# Fitting a helical minibinder to a DUF304 domain

The site on this DUF304 domain-containing protein from Myxococcota poses a problem of mixed chemistry. A helical stretch rich in leucine and methionine lies near loops bearing aromatic side chains, with arginine, lysine and glutamate scattered around both. A binder has to cover the nonpolar surface while accommodating the charges beside it. All the structures and binding effects described here came from computation, not experiment.

Target sequence: MTQRDLTVTDPVLAASNGGLFKSKRRMAPGRFELTATRIIYYQRSSFWMAFGALGMLLSRLTAGKRALELDLTQIAAIARGKYGFNKNILDVTMRDGVAHRITIERYDDFTTRLRAELARHASLIEDGEQRWKVSA

Starting binder, 90 residues: SDDDDSIESYIKRAIEASKIAAEISKKMIKELLKSKGENFSEENAKKIWDKYAKEAKKKLKKLLSDEDVELVLNWLKNMYIFVYEDLKDQ

Structure prediction before any mutation:
């Protein structure tokens, strides 16, 4: 049995609309789901994003695609970020140094559950206001 | 109703909703630009957003499901924040 088969059946523990920053000023809207093992990002079709609000609405006619999976065991740190007045920003640093900046509209609920799931397998050390290191 | 039954009805409502979003975006950005002379701050930018988000929500609920209103509002918010940050950096 492959690892992929096991992750397909994992229950969703928290979910939120949000987006993945592709650069300093470009964010790809989508949906995030948290399982016991992963943060999964479903990106809305990029074809429709060129058409603004109309494109966002028309993207509902297509299935979102799983575009990013973050293994919870490979997360080295999480922190609350800020972009303008938007404080619903989660910065995730992977153990290999790769960083992801995401928006999570239901920030408090999602990140409270995320910290709980990380703590099941690692020690969380608060390293500042709304910042945690995740020890192996 | 016909929005439950056809993709064409959904597309028509989406076009109308996008016109509403564009109109509100223009008013909101105009007010933000006026604020550069005196009240330009993150706090004031958020107050402007809160006002126009309420207007957008009220108008869009007539055309869209609650989930689709959230999608349009999130698009408006992100576009507005990008404009604010661009103006701040100037």

In the starting model, binder helix 1 lay against target L54, L57 and L61, helix 2 met the loop around target F85, and helix 3 ran across the site from target R60 to R25. Each round applied script-chosen substitutions to the running best and was judged against it.

## Round 1: D89N

Binder D89, on helix 3, formed a salt bridge with target R25. Replacing it with asparagine was predicted to be tolerated, and the starting design remained the running best. N89 found no stable partner, which suggests that the bridge contributed little, perhaps because binder D86 also paired with that arginine.

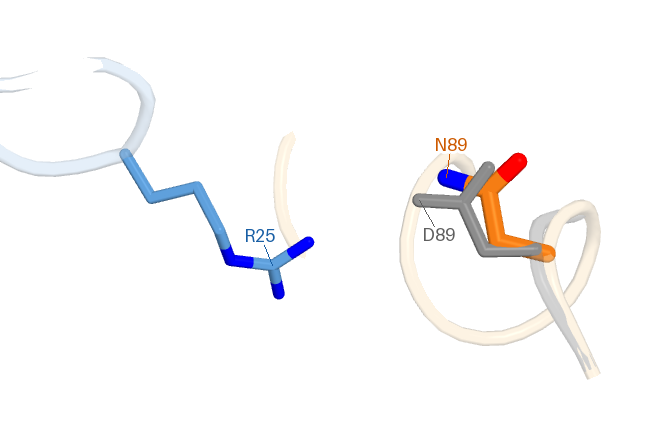
D89N beside target R25, with the old side chain in gray, the new one in orange and target residues in blue. Each close-up shows one of several predicted models, with close polar atoms joined by dashes; some don't hold up in repeat predictions, and the text doesn't count them.

## Round 2: Y10F/E42Y

On binder helix 1, Y10 touched target L57 and L61 and hydrogen-bonded to the L57 backbone. On helix 2, E42 paired with target K82 and met F85 through packing and a backbone hydrogen bond.

The modelled interface held steady, and neither substitution was kept. F10 lay against target L57, R60 and L61, while Y42 retained only the packing on F85. Aromatic contact may have compensated for the lost polar bonds.

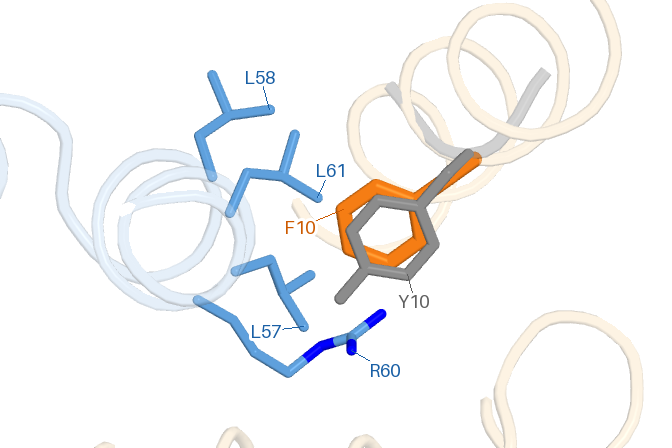
Y10F near target L57, L58, R60 and L61, with the old binder superposed on the new pose.

## Round 3: A45E/D68N

Binder A45, on helix 2, only grazed target F85, while D68 on helix 3 rested against target L57 and R60 and formed a salt bridge with the latter. The pair was expected neither to help nor to hurt, and was set aside. E45 reached the F85 ring, and N68 stayed on L57 and hydrogen-bonded to R60, so a neutral partner apparently sufficed for that arginine.

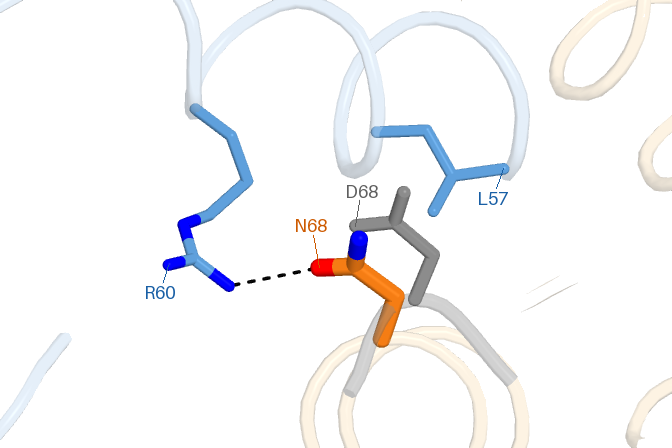
D68N with target L57 and R60.

## Round 4: I11L

Binder I11, on helix 1, made glancing contact with target L58 and L61. Leucine left the modelled interaction essentially unchanged and was not retained. It settled against L58, but rearranging the same nonpolar bulk probably buried little extra surface.

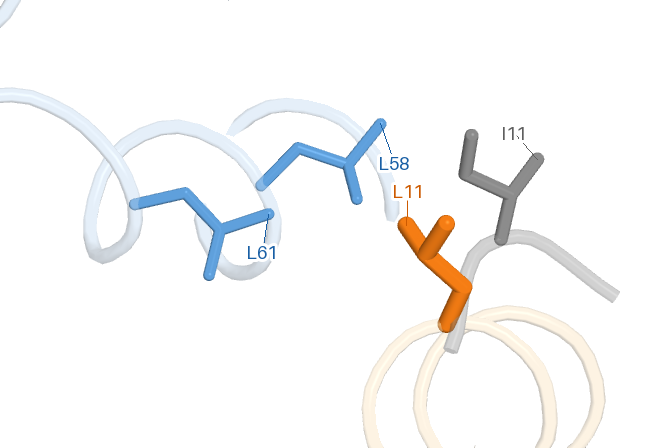
I11L next to target L58 and L61.

## Round 5: S18Y/W75V

Binder S18, on helix 1, sat against target L54, and W75 on helix 3 covered target G52, A53 and M56. Together the substitutions were predicted to be damaging, and they were dropped.

The complex could not be modelled reliably enough to read new contacts. Glycine and alanine leave room for a broad ring that valine may have failed to fill, and tyrosine may have crowded the space occupied by serine. Either could have been responsible.

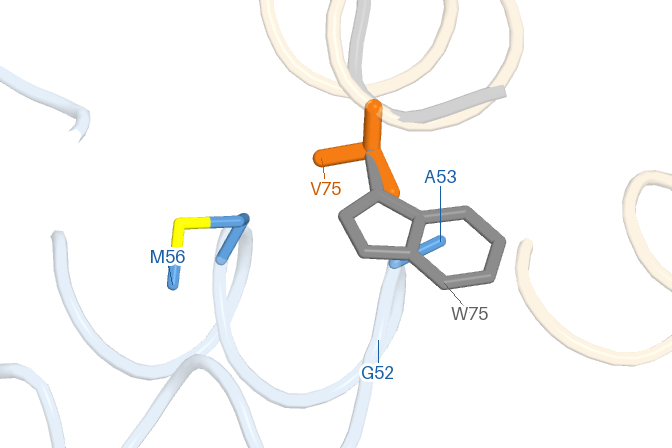
W75V with target G52, A53 and M56.

## Round 6: L71M

Binder L71, on helix 3, leaned on target M56 and R60. With methionine, the modelled interface was about as good, so leucine stayed. M71 also reached target L57, while binder E67 lost its salt bridge to R60. The flexible chain seemed simply to offer another way of covering this patch.

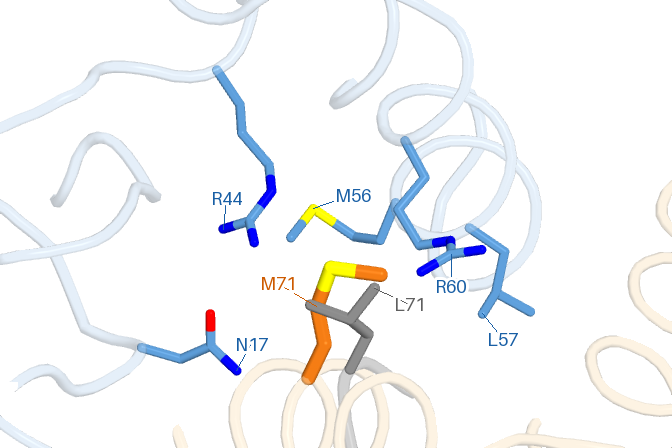
L71M among target N17, R44, M56, L57 and R60.

## Round 7: L73F

Binder L73 lay on helix 3 without any persistent contact with the target. Phenylalanine was predicted to be tolerated and was not carried forward. Although a few contacts shifted elsewhere, F73 found no partner either, so its extra nonpolar surface presumably went unused.

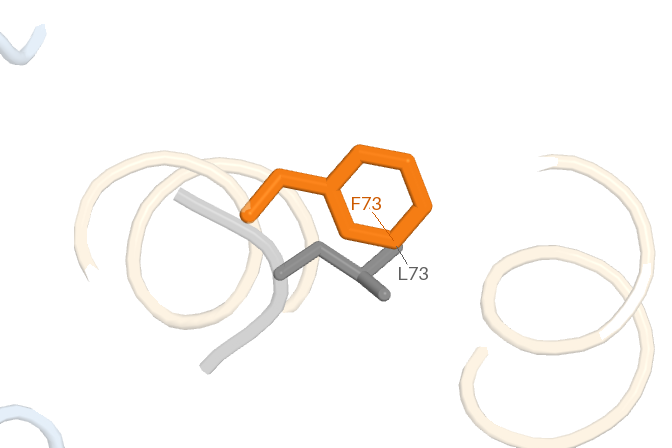
L73F, with no target residue near enough to be drawn.

## Round 8: A21L/L71A

Binder A21, on helix 1, just brushed target A53, and L71 contacted target M56 and R60. No appreciable change in affinity was expected from the pair, and the running best stood.

L21 pressed against A53, and A71 touched target N17 and R60. Binder V72 picked up the M56 contact but D68 lost its contact with target L57. Repacking around the shortened side chain may have absorbed the change.

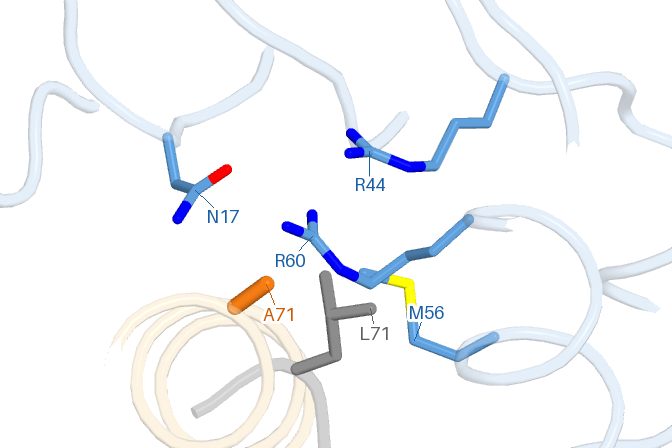
L71A near target N17, R44, M56 and R60.

## Round 9: D68L/D86Q

Both of these helix 3 aspartates formed salt bridges, D68 with target R60 and D86 with target R25, and D68 also touched target L57. The modelled interaction became neither stronger nor weaker, and the aspartates were retained.

L68 lay along L57 and R60, and Q86 hydrogen-bonded to R25. Arginine offers both an aliphatic stem and hydrogen-bond donors, which may explain why uncharged partners served as well.

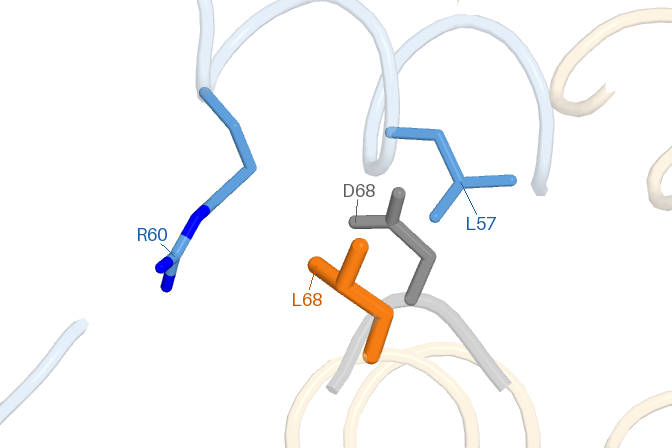
D68L against target L57 and R60.

## Round 10: W49F/N78M

Binder W49, on helix 2, rested on target F85, and N78 on helix 3 touched target M27. The modelled interface improved, and this design became the running best.

F49 preserved the contact with F85, while M78 spanned target M27 and Y83. Elsewhere, binder K77 met target N86 and binder N74 hydrogen-bonded to target E105, though binder E70 lost its bond to target N17. Methionine plausibly suited its sulfur-containing and aromatic neighbors, but the gain could not be assigned to either substitution alone.

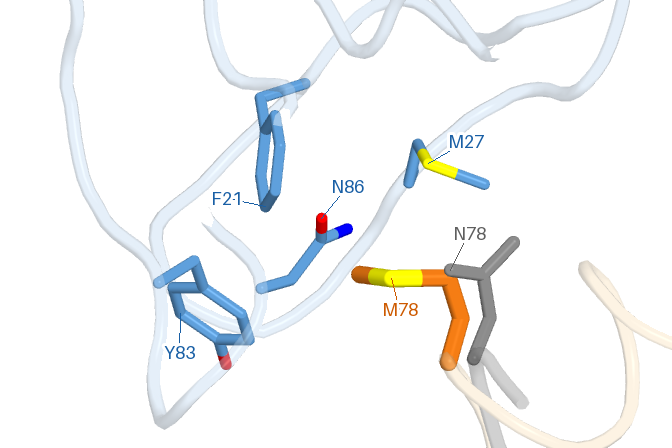
N78M among target F21, M27, Y83 and N86.

## Round 11: F49H

Binder F49 lay against target F85. Histidine there was predicted to be tolerated, with no advantage, so phenylalanine remained. H49 kept the contact, and binder K77 shifted from target N86 to F85. A smaller, more polar ring was apparently enough at this position.

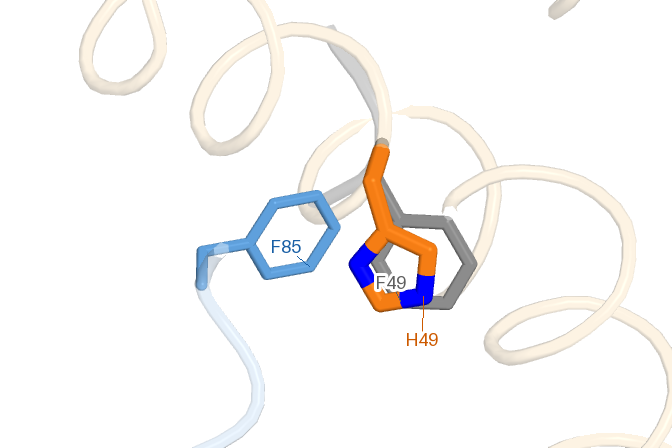
F49H beside target F85.

## Round 12: A14Y/K46F

Binder A14, on helix 1, sat against target L57, and K46 on helix 2 lay along target F85. This combination was expected to reduce affinity and was discarded.

Y14 spread over target L57, L58 and L61, and F46 stayed on F85, but binder Y10 lost both its packing and its backbone hydrogen bond with L57. The new tyrosine may have displaced its neighbor from an already filled patch, although a cost from K46F could not be excluded.

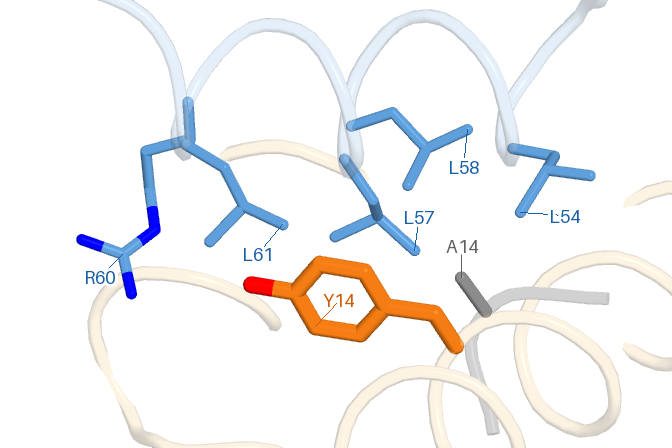
A14Y near target L54, L57, L58, R60 and L61.

## Round 13: W75Y/E85F

On helix 3, binder W75 covered target G52, A53 and M56, while binder E85 only skimmed target R25, Y83 and G84. The modelled interaction got stronger, and both substitutions entered the running best.

Y75 covered the same residues as tryptophan had. The binder's new F85 fitted against target R25, Y83 and G84, with a backbone hydrogen bond to R25, and binder M78 now reached target F21. A ring lying across an arginine, a tyrosine and a glycine was a plausible source of the gain, though Y75 may have contributed.

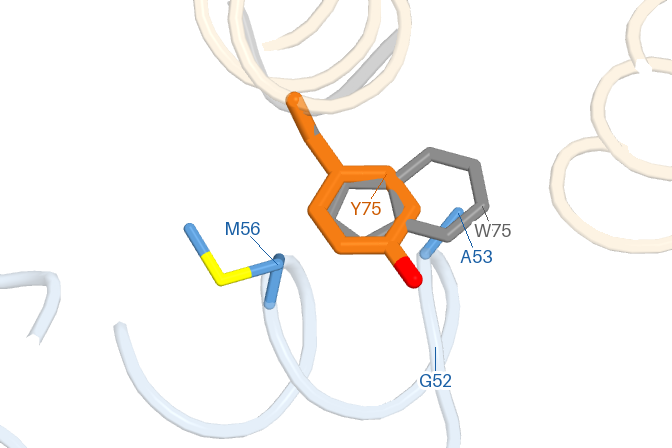
W75Y over target G52, A53 and M56.

## Round 14: E70L

In the running best, binder E70 on helix 3 formed a salt bridge with target R106 but also sat near the like charge of target E105. Leucine was predicted to be advantageous and was carried forward.

L70 lay against both E105 and R106, while binder N74 lost its hydrogen bond to E105. Relieving the repulsion and covering the aliphatic parts of these side chains probably outweighed the lost polar bonds.

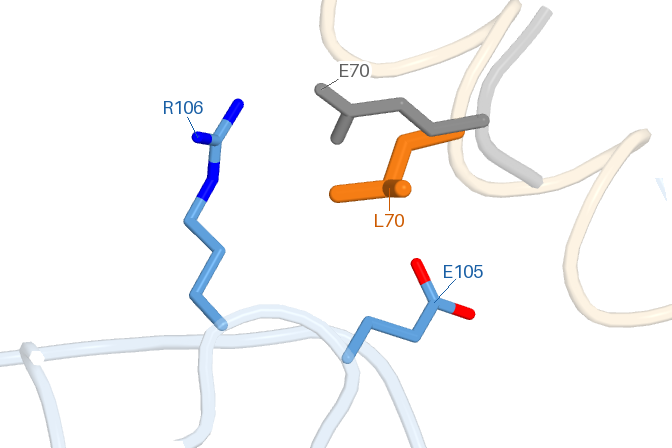
E70L with target E105 and R106.

## Round 15: L71M

Binder L71 now touched target N17, M56 and L57. In this setting, too, methionine left the modelled interface much the same and was not adopted. M71 kept M56 and L57 and exchanged N17 for R60, consistent with an accommodating position.

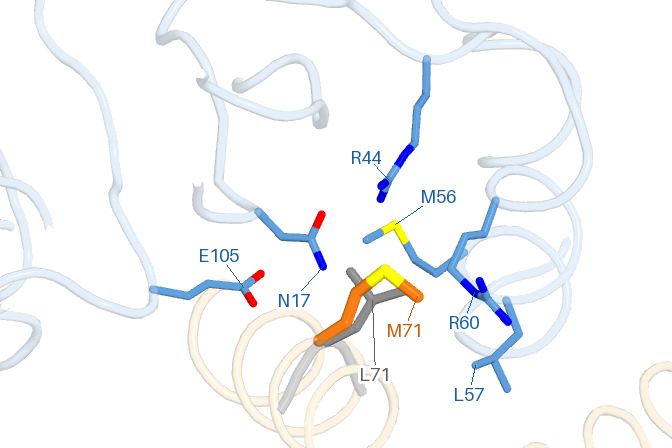
L71M among target N17, R44, M56, L57, R60 and E105.

## Round 16: E67N/Y80F

On helix 3, binder E67 by now paired with target R31, and Y80 contacted target F85. The pair was predicted to be tolerated, leaving the running best in place. N67 hydrogen-bonded to target R106 instead, and F80 stayed on the target's F85. Neither the charge nor the hydroxyl appeared essential.

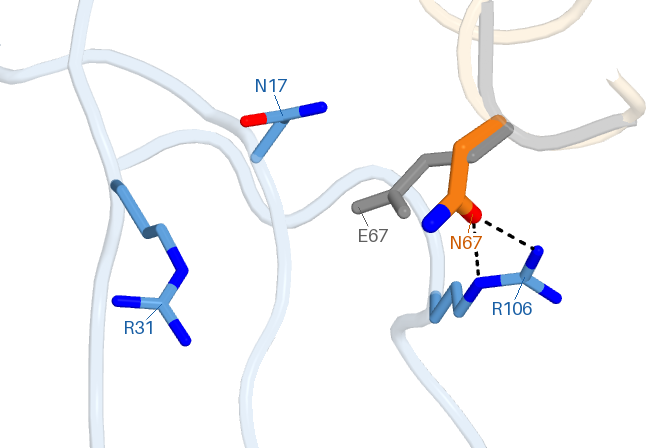
E67N near target N17, R31 and R106.

## Round 17: F49W/M78E

Binder F49 touched target F85, and M78 nestled among target F21, M27, Y83 and N86. These substitutions were expected to have little net effect and were not kept.

W49 maintained the F85 contact. E78 held on to M27 and hydrogen-bonded to target T103, while binder F82 lost its contact with target Y83 and binder D86 its bridge to target R25. The contacts did not readily explain the even result, which cautions against crediting the gain in round 10 to nonpolar packing alone.

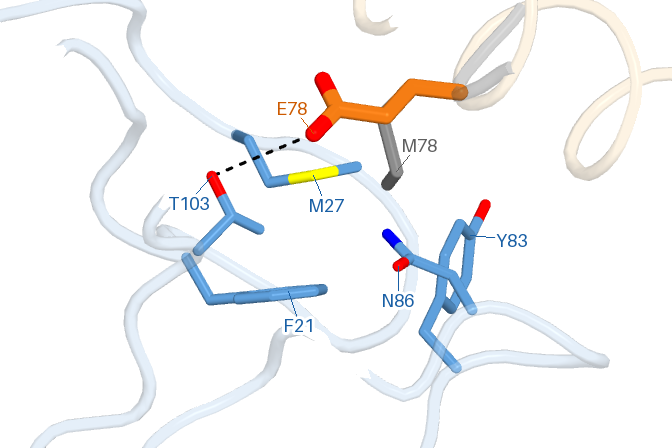
M78E among target F21, M27, Y83, N86 and T103.

## The best design

The best design overall came from round 14 and carried W49F/E70L/W75Y/N78M/E85F. Its modelled interface was far better than that of the starting design and was predicted with confidence.

Final binder: SDDDDSIESYIKRAIEASKIAAEISKKMIKELLKSKGENFSEENAKKIFDKYAKEAKKKLKKLLSDEDVLLVLNYLKMMYIFVYFDLKDQ

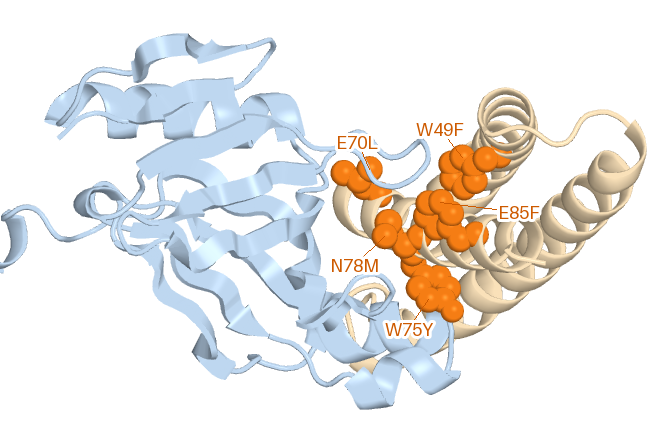
The whole final complex, with the target in pale blue, the binder in pale orange and side chains that differ from the start as orange spheres.

## What this target wants from a binder

The predictions favored a close fit along the target's nonpolar helix. Binder Y10, A14, I15, S18, L64 and V72 covered the area around target L54 and L57, and an aromatic ring at binder 75, tyrosine or tryptophan, lay over target G52, A53 and M56. Binder 71 accepted leucine, methionine or, alongside A21L, alanine.

At the target's Y83–N86 loop, the models favored a largely nonpolar surface built from binder F49, M78, Y80, I81, F82 and F85. Every ring tried at binder 49 was accommodated. Methionine at 78 and phenylalanine at 85 each arrived in a favorable pair, although glutamate at 78 was also tolerated alongside F49W.

The clearest individual preference was for leucine over glutamate at binder 70, facing target E105 and R106. The salt bridges from binder 42, 67, 68, 86 and 89 each proved replaceable in the combinations modelled. The predictions argued against an acid beside target E105 and, less certainly because these came in pairs, against bulky rings at binder 14, 18 or 46 and a small side chain at 75.